Biochemist: The target is an oxidoreductase molybdopterin-binding domain-containing protein from Alphaproteobacteria.

Its sequence is: MIRSCAVLLAAVCFTNASWADALPKPTGPVILTITGNIENTNDGDIAQFDRAMLEGLGLKEIKTNTPWYNTLSTFEGVPFNEVMKYVGANGETVRAIALNDYETEIPMSDAVGPDAILAMKLNGQYMDVRDKGPIFVVYPYDSSQTYQTQTYYSRSAWQVTRFIVE

The starting minibinder is: NEEEKFEKNFEQLRFFVHPAYKQARGMFDDPDEKLIEIAGIGVRFAAMQNMSLEVYKEAMKDLYDTYSEKFDISLEEFEEILEELWKEEQ

Folding the sequences together gives this model.
């Protein structure tokens, strides 16, 4: 009585065993990268974010007048401090870098409270590049004359794609 | 004094509009459109800071003179635009 041998397909699963990243990987287009003195990453020394990852950190609204628009503006985005906490930022300054390699420095003290946001929406619509998107660093300018100065308007970078924590 | 106030306000507006001009790089094909857009942003900033027309005009003329882009509008035409923007903001 010959027993039927089942063909055992020995699949050698070469699992790509990556060491656990502290952050999940983006599943959509990357709109922000963060490097430098950070503890939590998802691509070597880099923390990459798609829009959904940023929105998942919580959204805040700022309704304010600005010099960039001639009407009252409603911005919506993720608090700057929540992003800095999420990546475990451990530095004194953040260099914000725009699409055209424009740079500005934001002191880490601006990430102590939830006052600044990485705005992704203006008046209910996502900002494209022609409207200072995808990320516009926005302060609550009407809440204090401190924010209505060239210092804070210079920190309010447009078309941001990168942060470097130093 | 009035001269110190002028110099402070000129430096604040200058320090605002020059970085704004640099940030707008790649957003406009026409240098004249870019210059006029930044002048509009500049007049709103000047109004929010309660600056004079003289401060506004001098800071925007400094911007015009600083950047090496070829503008089709003349400085005289630009000054007329600045005065129009100022009147509209009042």
């Amino acid at each position: 009585m010959i027993r039927s041998c089942a063909v055992l397909l020995a699949a050698v699963c070469f699992t790509n065993a990556s060491w656990a990243d502290a952050l999940p990987k983006p599943t959509g287009p990357v709109i922000l990268t963060i490097t430098g003195n950070i503890e939590n990453t998802n691509d070597g020394d880099i923390a990459q974010f798609d829009r959904a990852m940023l929105e998942g950190l919580g959204l805040k609204e700022i309704k304010t007048n600005t010099p960039w628009y001639n009407t009252l503006s409603t911005f919506e985005g993720v608090p700057f401090n929540e992003v800095m906490k999420y990546v475990g930022a451990n530095g004194e300054t953040v260099r914000a870098i725009a699409l055209n390699d424009y740079e500005t420095e934001i002191p880490m003290s601006d990430a102590v409270g939830p006052d600044a946001i990485l705005a992704m929406k203006l008046n209910g619509q996502y900002m494209d590049v022609r409207d200072k998107g995808p990320i516009f660093v926005v302060y609550p300018y009407d809440s204090s004359q401190t924010y209505q100065t060239q210092t804070y308007y210079s920190r309010s970078a447009w078309q941001v794609t990168r942060f470097i924590v130093e | 004094n009035e001269e110190e106030k002028f110099e402070k306000n000129f430096e604040q507006l200058r320090f605002f509009v020059h970085p704004a001009y640099k940030q707008a790089r790649g957003m406009f094909d026409d240098p004249d459109e870019k210059l006029i857009e930044i002048a509009g942003i500049g007049v709103r900033f000047a109004a929010m800071q309660n600056m004079s027309l003289e401060v506004y005009k001098e800071a925007m003329k400094d911007l015009y003179d600083t950047y090496s882009e070829k503008f089709d509008i003349s400085l005289e035409e630009f000054e007329e635009i600045l005065e129009e923007l100022w009147k509209e903001e009042q």

Structural biologist: The structures and effects on binding are all computed, so they are plausible estimates rather than measurements.

Biochemist: What happens when the binder takes Q12L, A24I, M27W and R44Y?

Structural biologist: It ranks far worse. Originally, binder R44 hydrogen-bonds to the target's P67 backbone, and binder M27 lies against target R130, W158 and Q159, while the other two positions make only glancing contact. The variant cannot be placed reliably on the target, and no single change can be blamed.

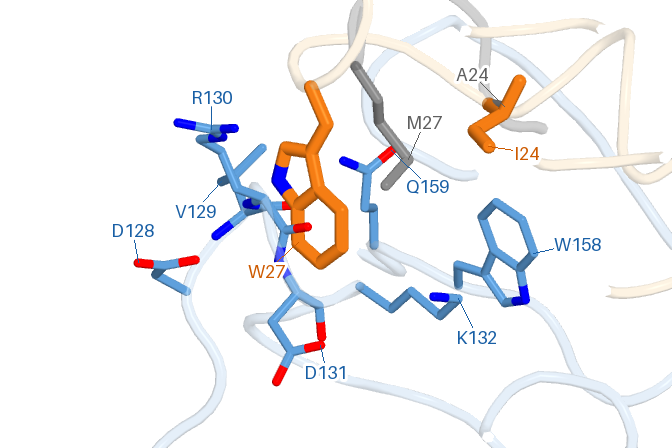
M27W and A24I, laid onto the earlier pose, with old side chains gray, new ones orange, and target residues including R130, W158 and Q159 blue. Only one of the repeated predictions is pictured each time, with dashes for its possible hydrogen bonds; the description keeps to bonds found in a majority of the models.

Biochemist: How about P19V, R44M, F45I and M48W on the starting design?

Structural biologist: These are predicted to impair binding severely. Besides R44, they replace binder residues resting on the target: P19 on Y102, F45 on Q150 and Y153, and M48 on T66 and P67. No trustworthy pose emerges to show the new contacts.

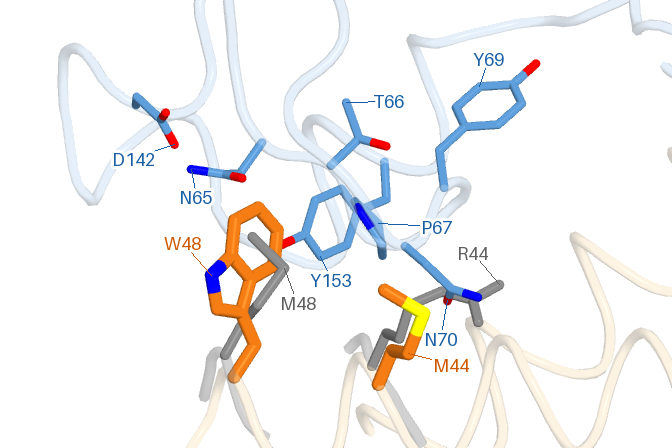
M48W and R44M near target T66, P67, Y69 and N70.

Biochemist: And F16Y, Q23L, A24Y and M48W?

Structural biologist: That step also ranks far worse, with its placement uncertain. In the binder's first helix, F16 normally meets target P67, W68 and Y153, and Q23 hydrogen-bonds to the target's W158 backbone. Leucine's side chain cannot make that bond, which may contribute.

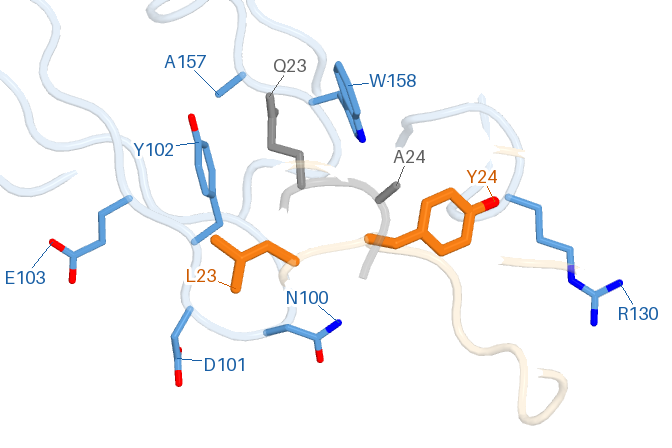
Q23L and A24Y near target N100, Y102 and W158.

Biochemist: What does R44A do alone?

Structural biologist: It is predicted to impair binding greatly. From the binder's second helix, arginine bonds to the target's P67 backbone and lies along P67, Y69 and N70. Alanine lacks both the reach and the hydrogen-bond donors, and gives no dependable pose. I infer that R44 anchors this target loop, and its loss could also explain the first two steps.

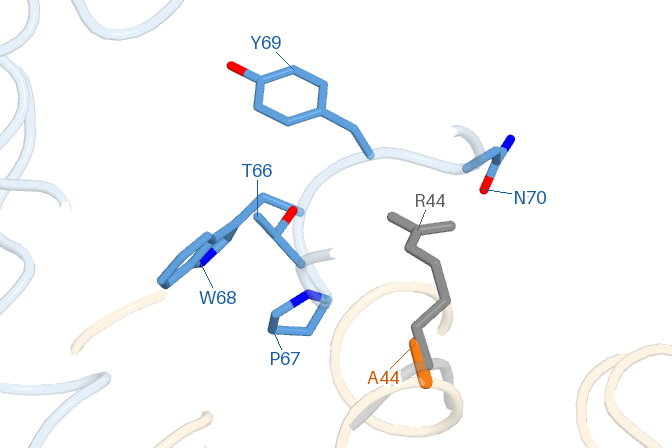
R44A beside target P67, Y69 and N70.

Biochemist: What comes of A20Y, R25T, M27H and I41R?

Structural biologist: The design ranks far worse, so the starting sequence remains the current lead. Binder I41 sits against target P67, W68 and W158, a largely nonpolar patch that probably suits a charge poorly. But binder A20, R25 and M27 also touch the target, and without a credible new pose the cause stays open.

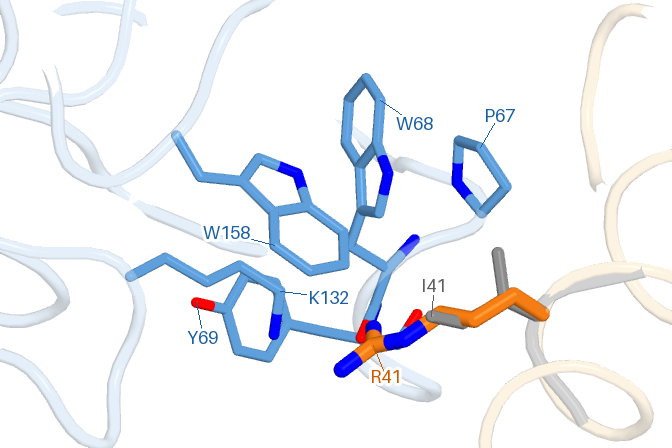
I41R, laid onto the earlier pose, near target P67, W68 and W158.

Biochemist: And F45L by itself?

Structural biologist: It ranks about the same and is not kept. The leucine still meets target Y153 and trades Q150 for P67, while binder I41 loses contact with target W158. An aromatic ring seems dispensable here.

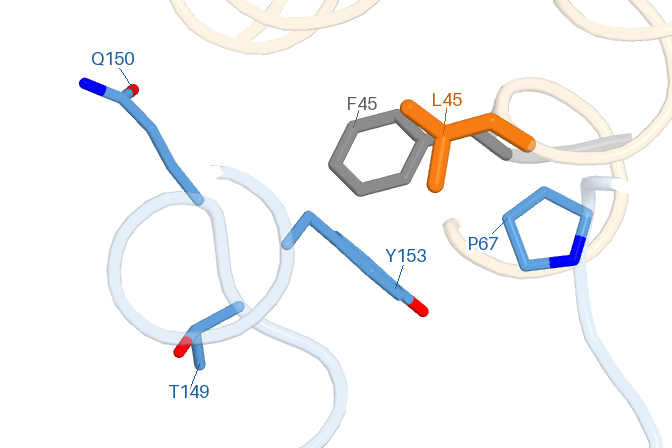
F45L among target P67, Q150 and Y153.

Biochemist: How does F15K fare?

Structural biologist: It ranks better and becomes the current lead. Both side chains reach from the first helix to target Q150, so the contacts don't explain the gain. Lysine may simply suit that polar neighbor better than a hydrophobic ring does.

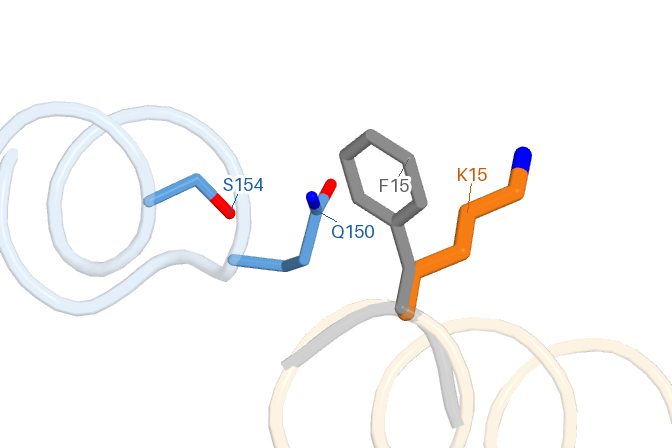
F15K beside target Q150 and S154.

Biochemist: With K15 in place, what about Q12N and F45L?

Structural biologist: The ranking is essentially unchanged, and neither carries forward. Binder position 12 only grazes target Q150 with either amide, and L45 again exchanges target Q150 for P67 while holding Y153.

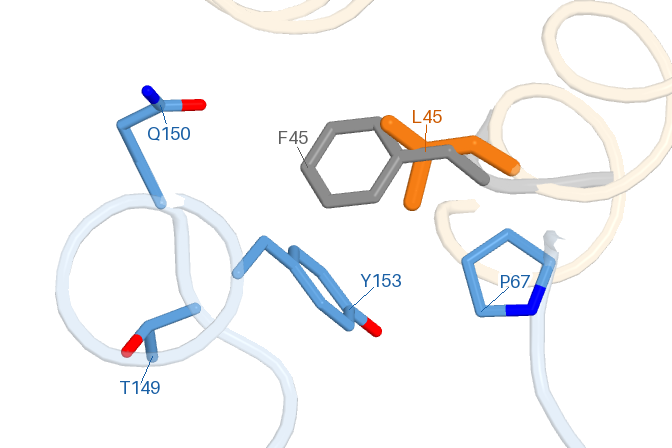
F45L with target P67, T149, Q150 and Y153.

Biochemist: What does P19A do?

Structural biologist: It is predicted to improve binding and joins the current lead. In this background, proline and alanine alike merely brush target Y102, but binder Q12 now settles against target Q150. Proline interrupts helical hydrogen bonding, so alanine may let the first helix sit more favorably.

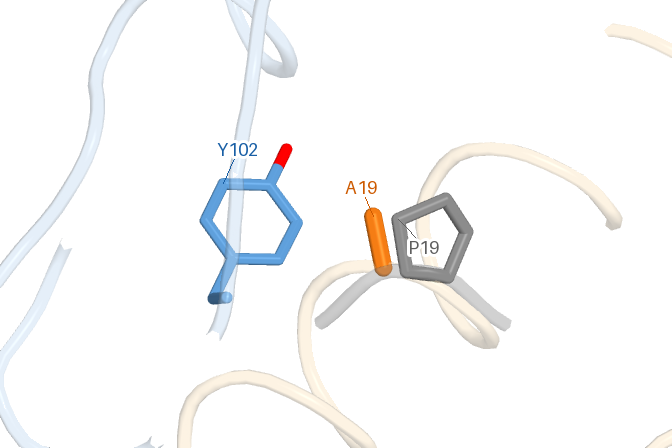
P19A beside target Y102.

Biochemist: Suppose the step is F16L, R25S, E37D and E89Y.

Structural biologist: It ranks about level, so the current lead stands. Binder L16 keeps target Y153 but loses P67 and W68. Meanwhile, the binder's S25 backbone hydrogen-bonds to target N100, which R25 only skimmed, and binder Y89 gains a bond to target N70. Binder position 37 makes no lasting contact either way. Gains and losses may cancel.

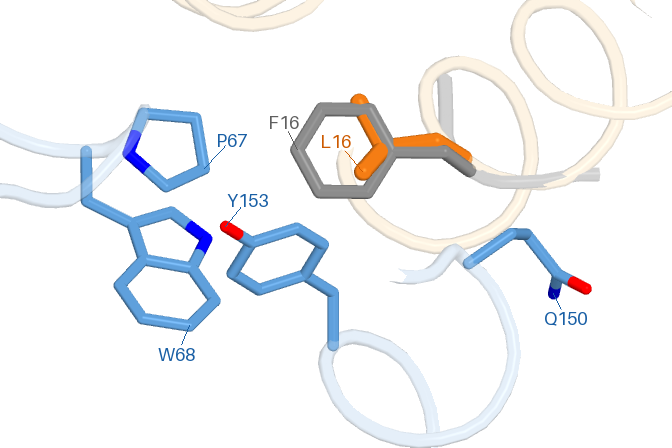
F16L near target P67, W68 and Y153.

Biochemist: And A20F, Q23D, M27Y and F45L?

Structural biologist: Together they rank far worse, yield no reliable pose and are dropped. In the current lead, binder A20, Q23 and M27 all lie against target W158. Two added rings might crowd it, and aspartate cannot donate a hydrogen bond as glutamine does. F45L is the least likely culprit, being neutral earlier.

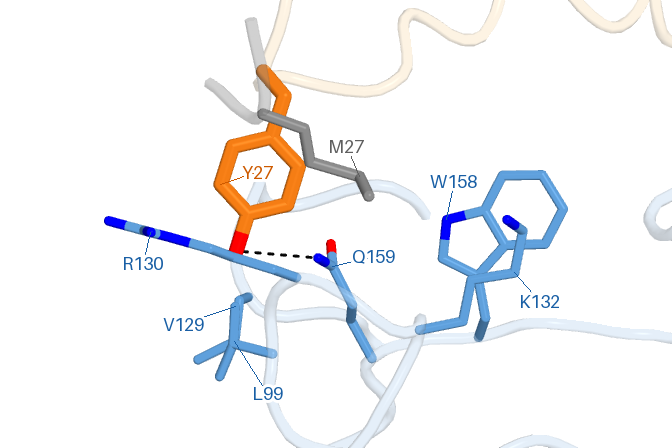
M27Y near target R130, W158 and Q159.

Biochemist: What about Q12E with A20Q?

Structural biologist: The pair ranks better, and both are carried forward. Binder E12 stays against target Q150 and adds a hydrogen bond to its backbone. Where binder A20 rested on target W158, the longer, polar Q20 bonds to target W68, although binder F16 loses its contact with that residue. The new bonds plausibly help, but neither change can be credited separately.

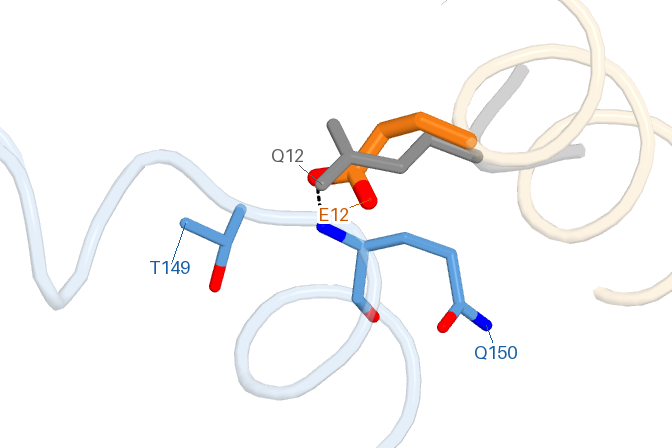
Q12E beside target T149 and Q150.

Biochemist: How do Q49R and E80K compare?

Structural biologist: Predicted binding hardly moves, and neither is adopted. Binder R49 preserves glutamine's hydrogen bond to the target's Q148 backbone and also leans against that residue. Binder position 80, in the fourth helix, has no persistent target contact before or after.

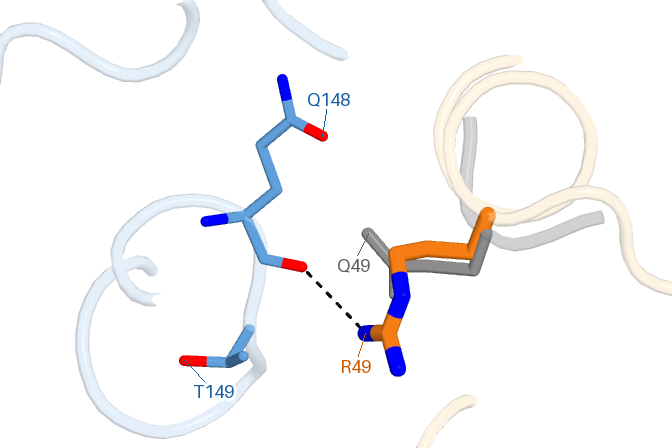
Q49R near target Q148 and T149.

Biochemist: And Q49R alone?

Structural biologist: It too ranks about the same, leaving the current lead as it is. The same bond and added contact with target Q148 appear, so that extra contact seems to offer little.

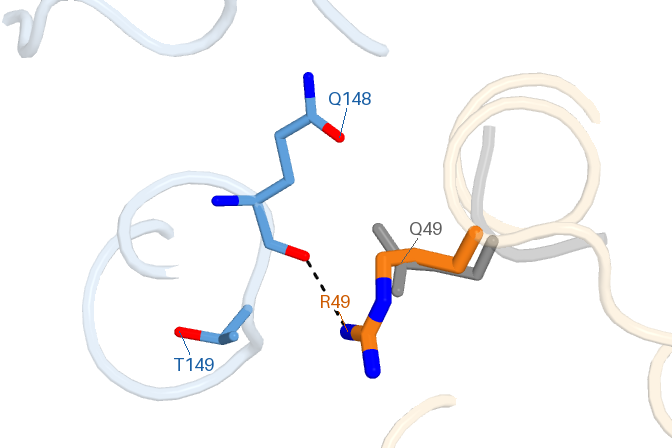
Q49R beside target Q148 and T149.

Biochemist: What happens with R25S, V43A, Q49R and E88K?

Structural biologist: This combination is predicted to improve binding and becomes the current lead. In the binder's loop, S25 keeps its own backbone's bond to target N100 but lacks the bond R25 made to N100's backbone. Binder R49 retains the bond to target Q148, and binder positions 43 and 88 still have no steady target contact. These contacts don't account for the gain.

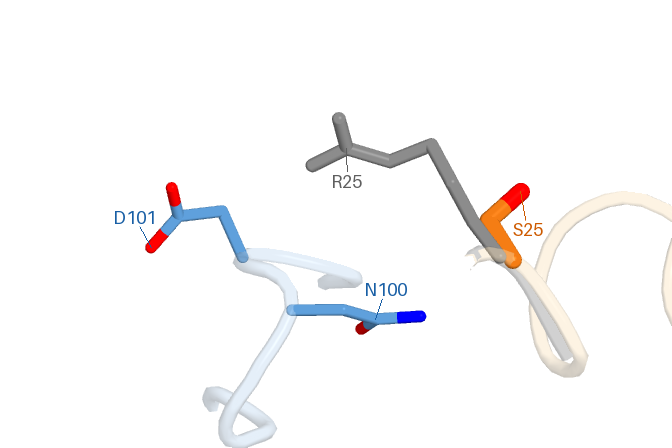
R25S beside target N100 and D101.

Biochemist: What does S68A do?

Structural biologist: It leaves the ranking much the same and is not kept. Neither serine nor alanine at this site in the binder's third helix engages the target consistently.

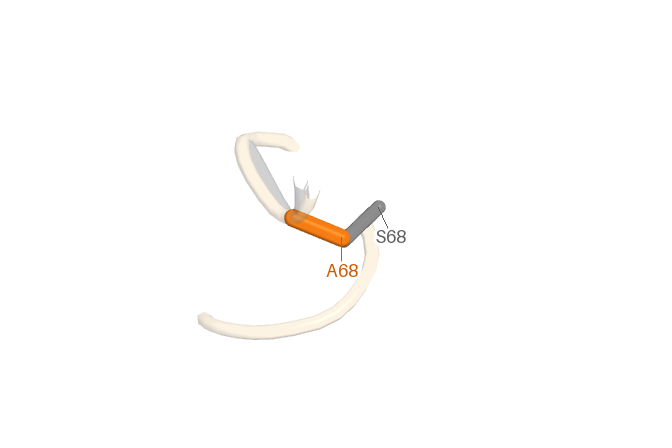
S68A, with no target residue close enough to be drawn.

Biochemist: Which design ranks best overall?

Structural biologist: The one carrying Q12E, F15K, P19A, A20Q, R25S, V43A, Q49R and E88K. It ranks far better than the start, and its interface is predicted with confidence.

Its sequence is: NEEEKFEKNFEELRKFVHAQYKQASGMFDDPDEKLIEIAGIGARFAAMRNMSLEVYKEAMKDLYDTYSEKFDISLEEFEEILEELWKKEQ

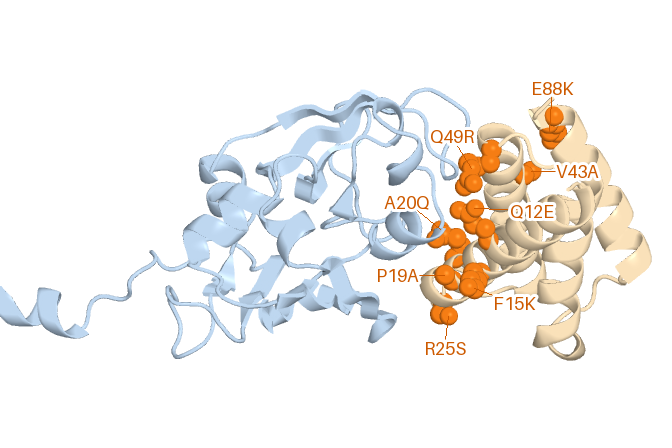
The whole final complex, with the target pale blue, the binder pale orange and side chains that differ from the start as orange spheres.

Biochemist: So what does this target want from a binder?

Structural biologist: The predictions most clearly favor arginine at binder position 44, which in the final design hydrogen-bonds to the target's P67 backbone and N70. Nearby, hydrophobic binder residues F16, I41, F45 and M48 cover target P67, W68 and Y153, with leucine tolerated at 45. Around target W158, the predictions favor flexible side chains: binder Q20, which also bonds to target W68, Q23, which bonds to the W158 backbone, and M27.

Polar partners appear to suit the rest, with binder E12 and K15 at target Q150, glutamine or arginine at 49 for the target's Q148 backbone, and the binder's backbone at 23 and 25 for target N100. Within the first helix, alanine is favored over proline at 19.

Above all, the predictions argue against replacing R44. They also caution against rings at binder positions 20, 24, 27 and 48, a charge at 41, and losing Q23, though each of those appears only alongside other changes.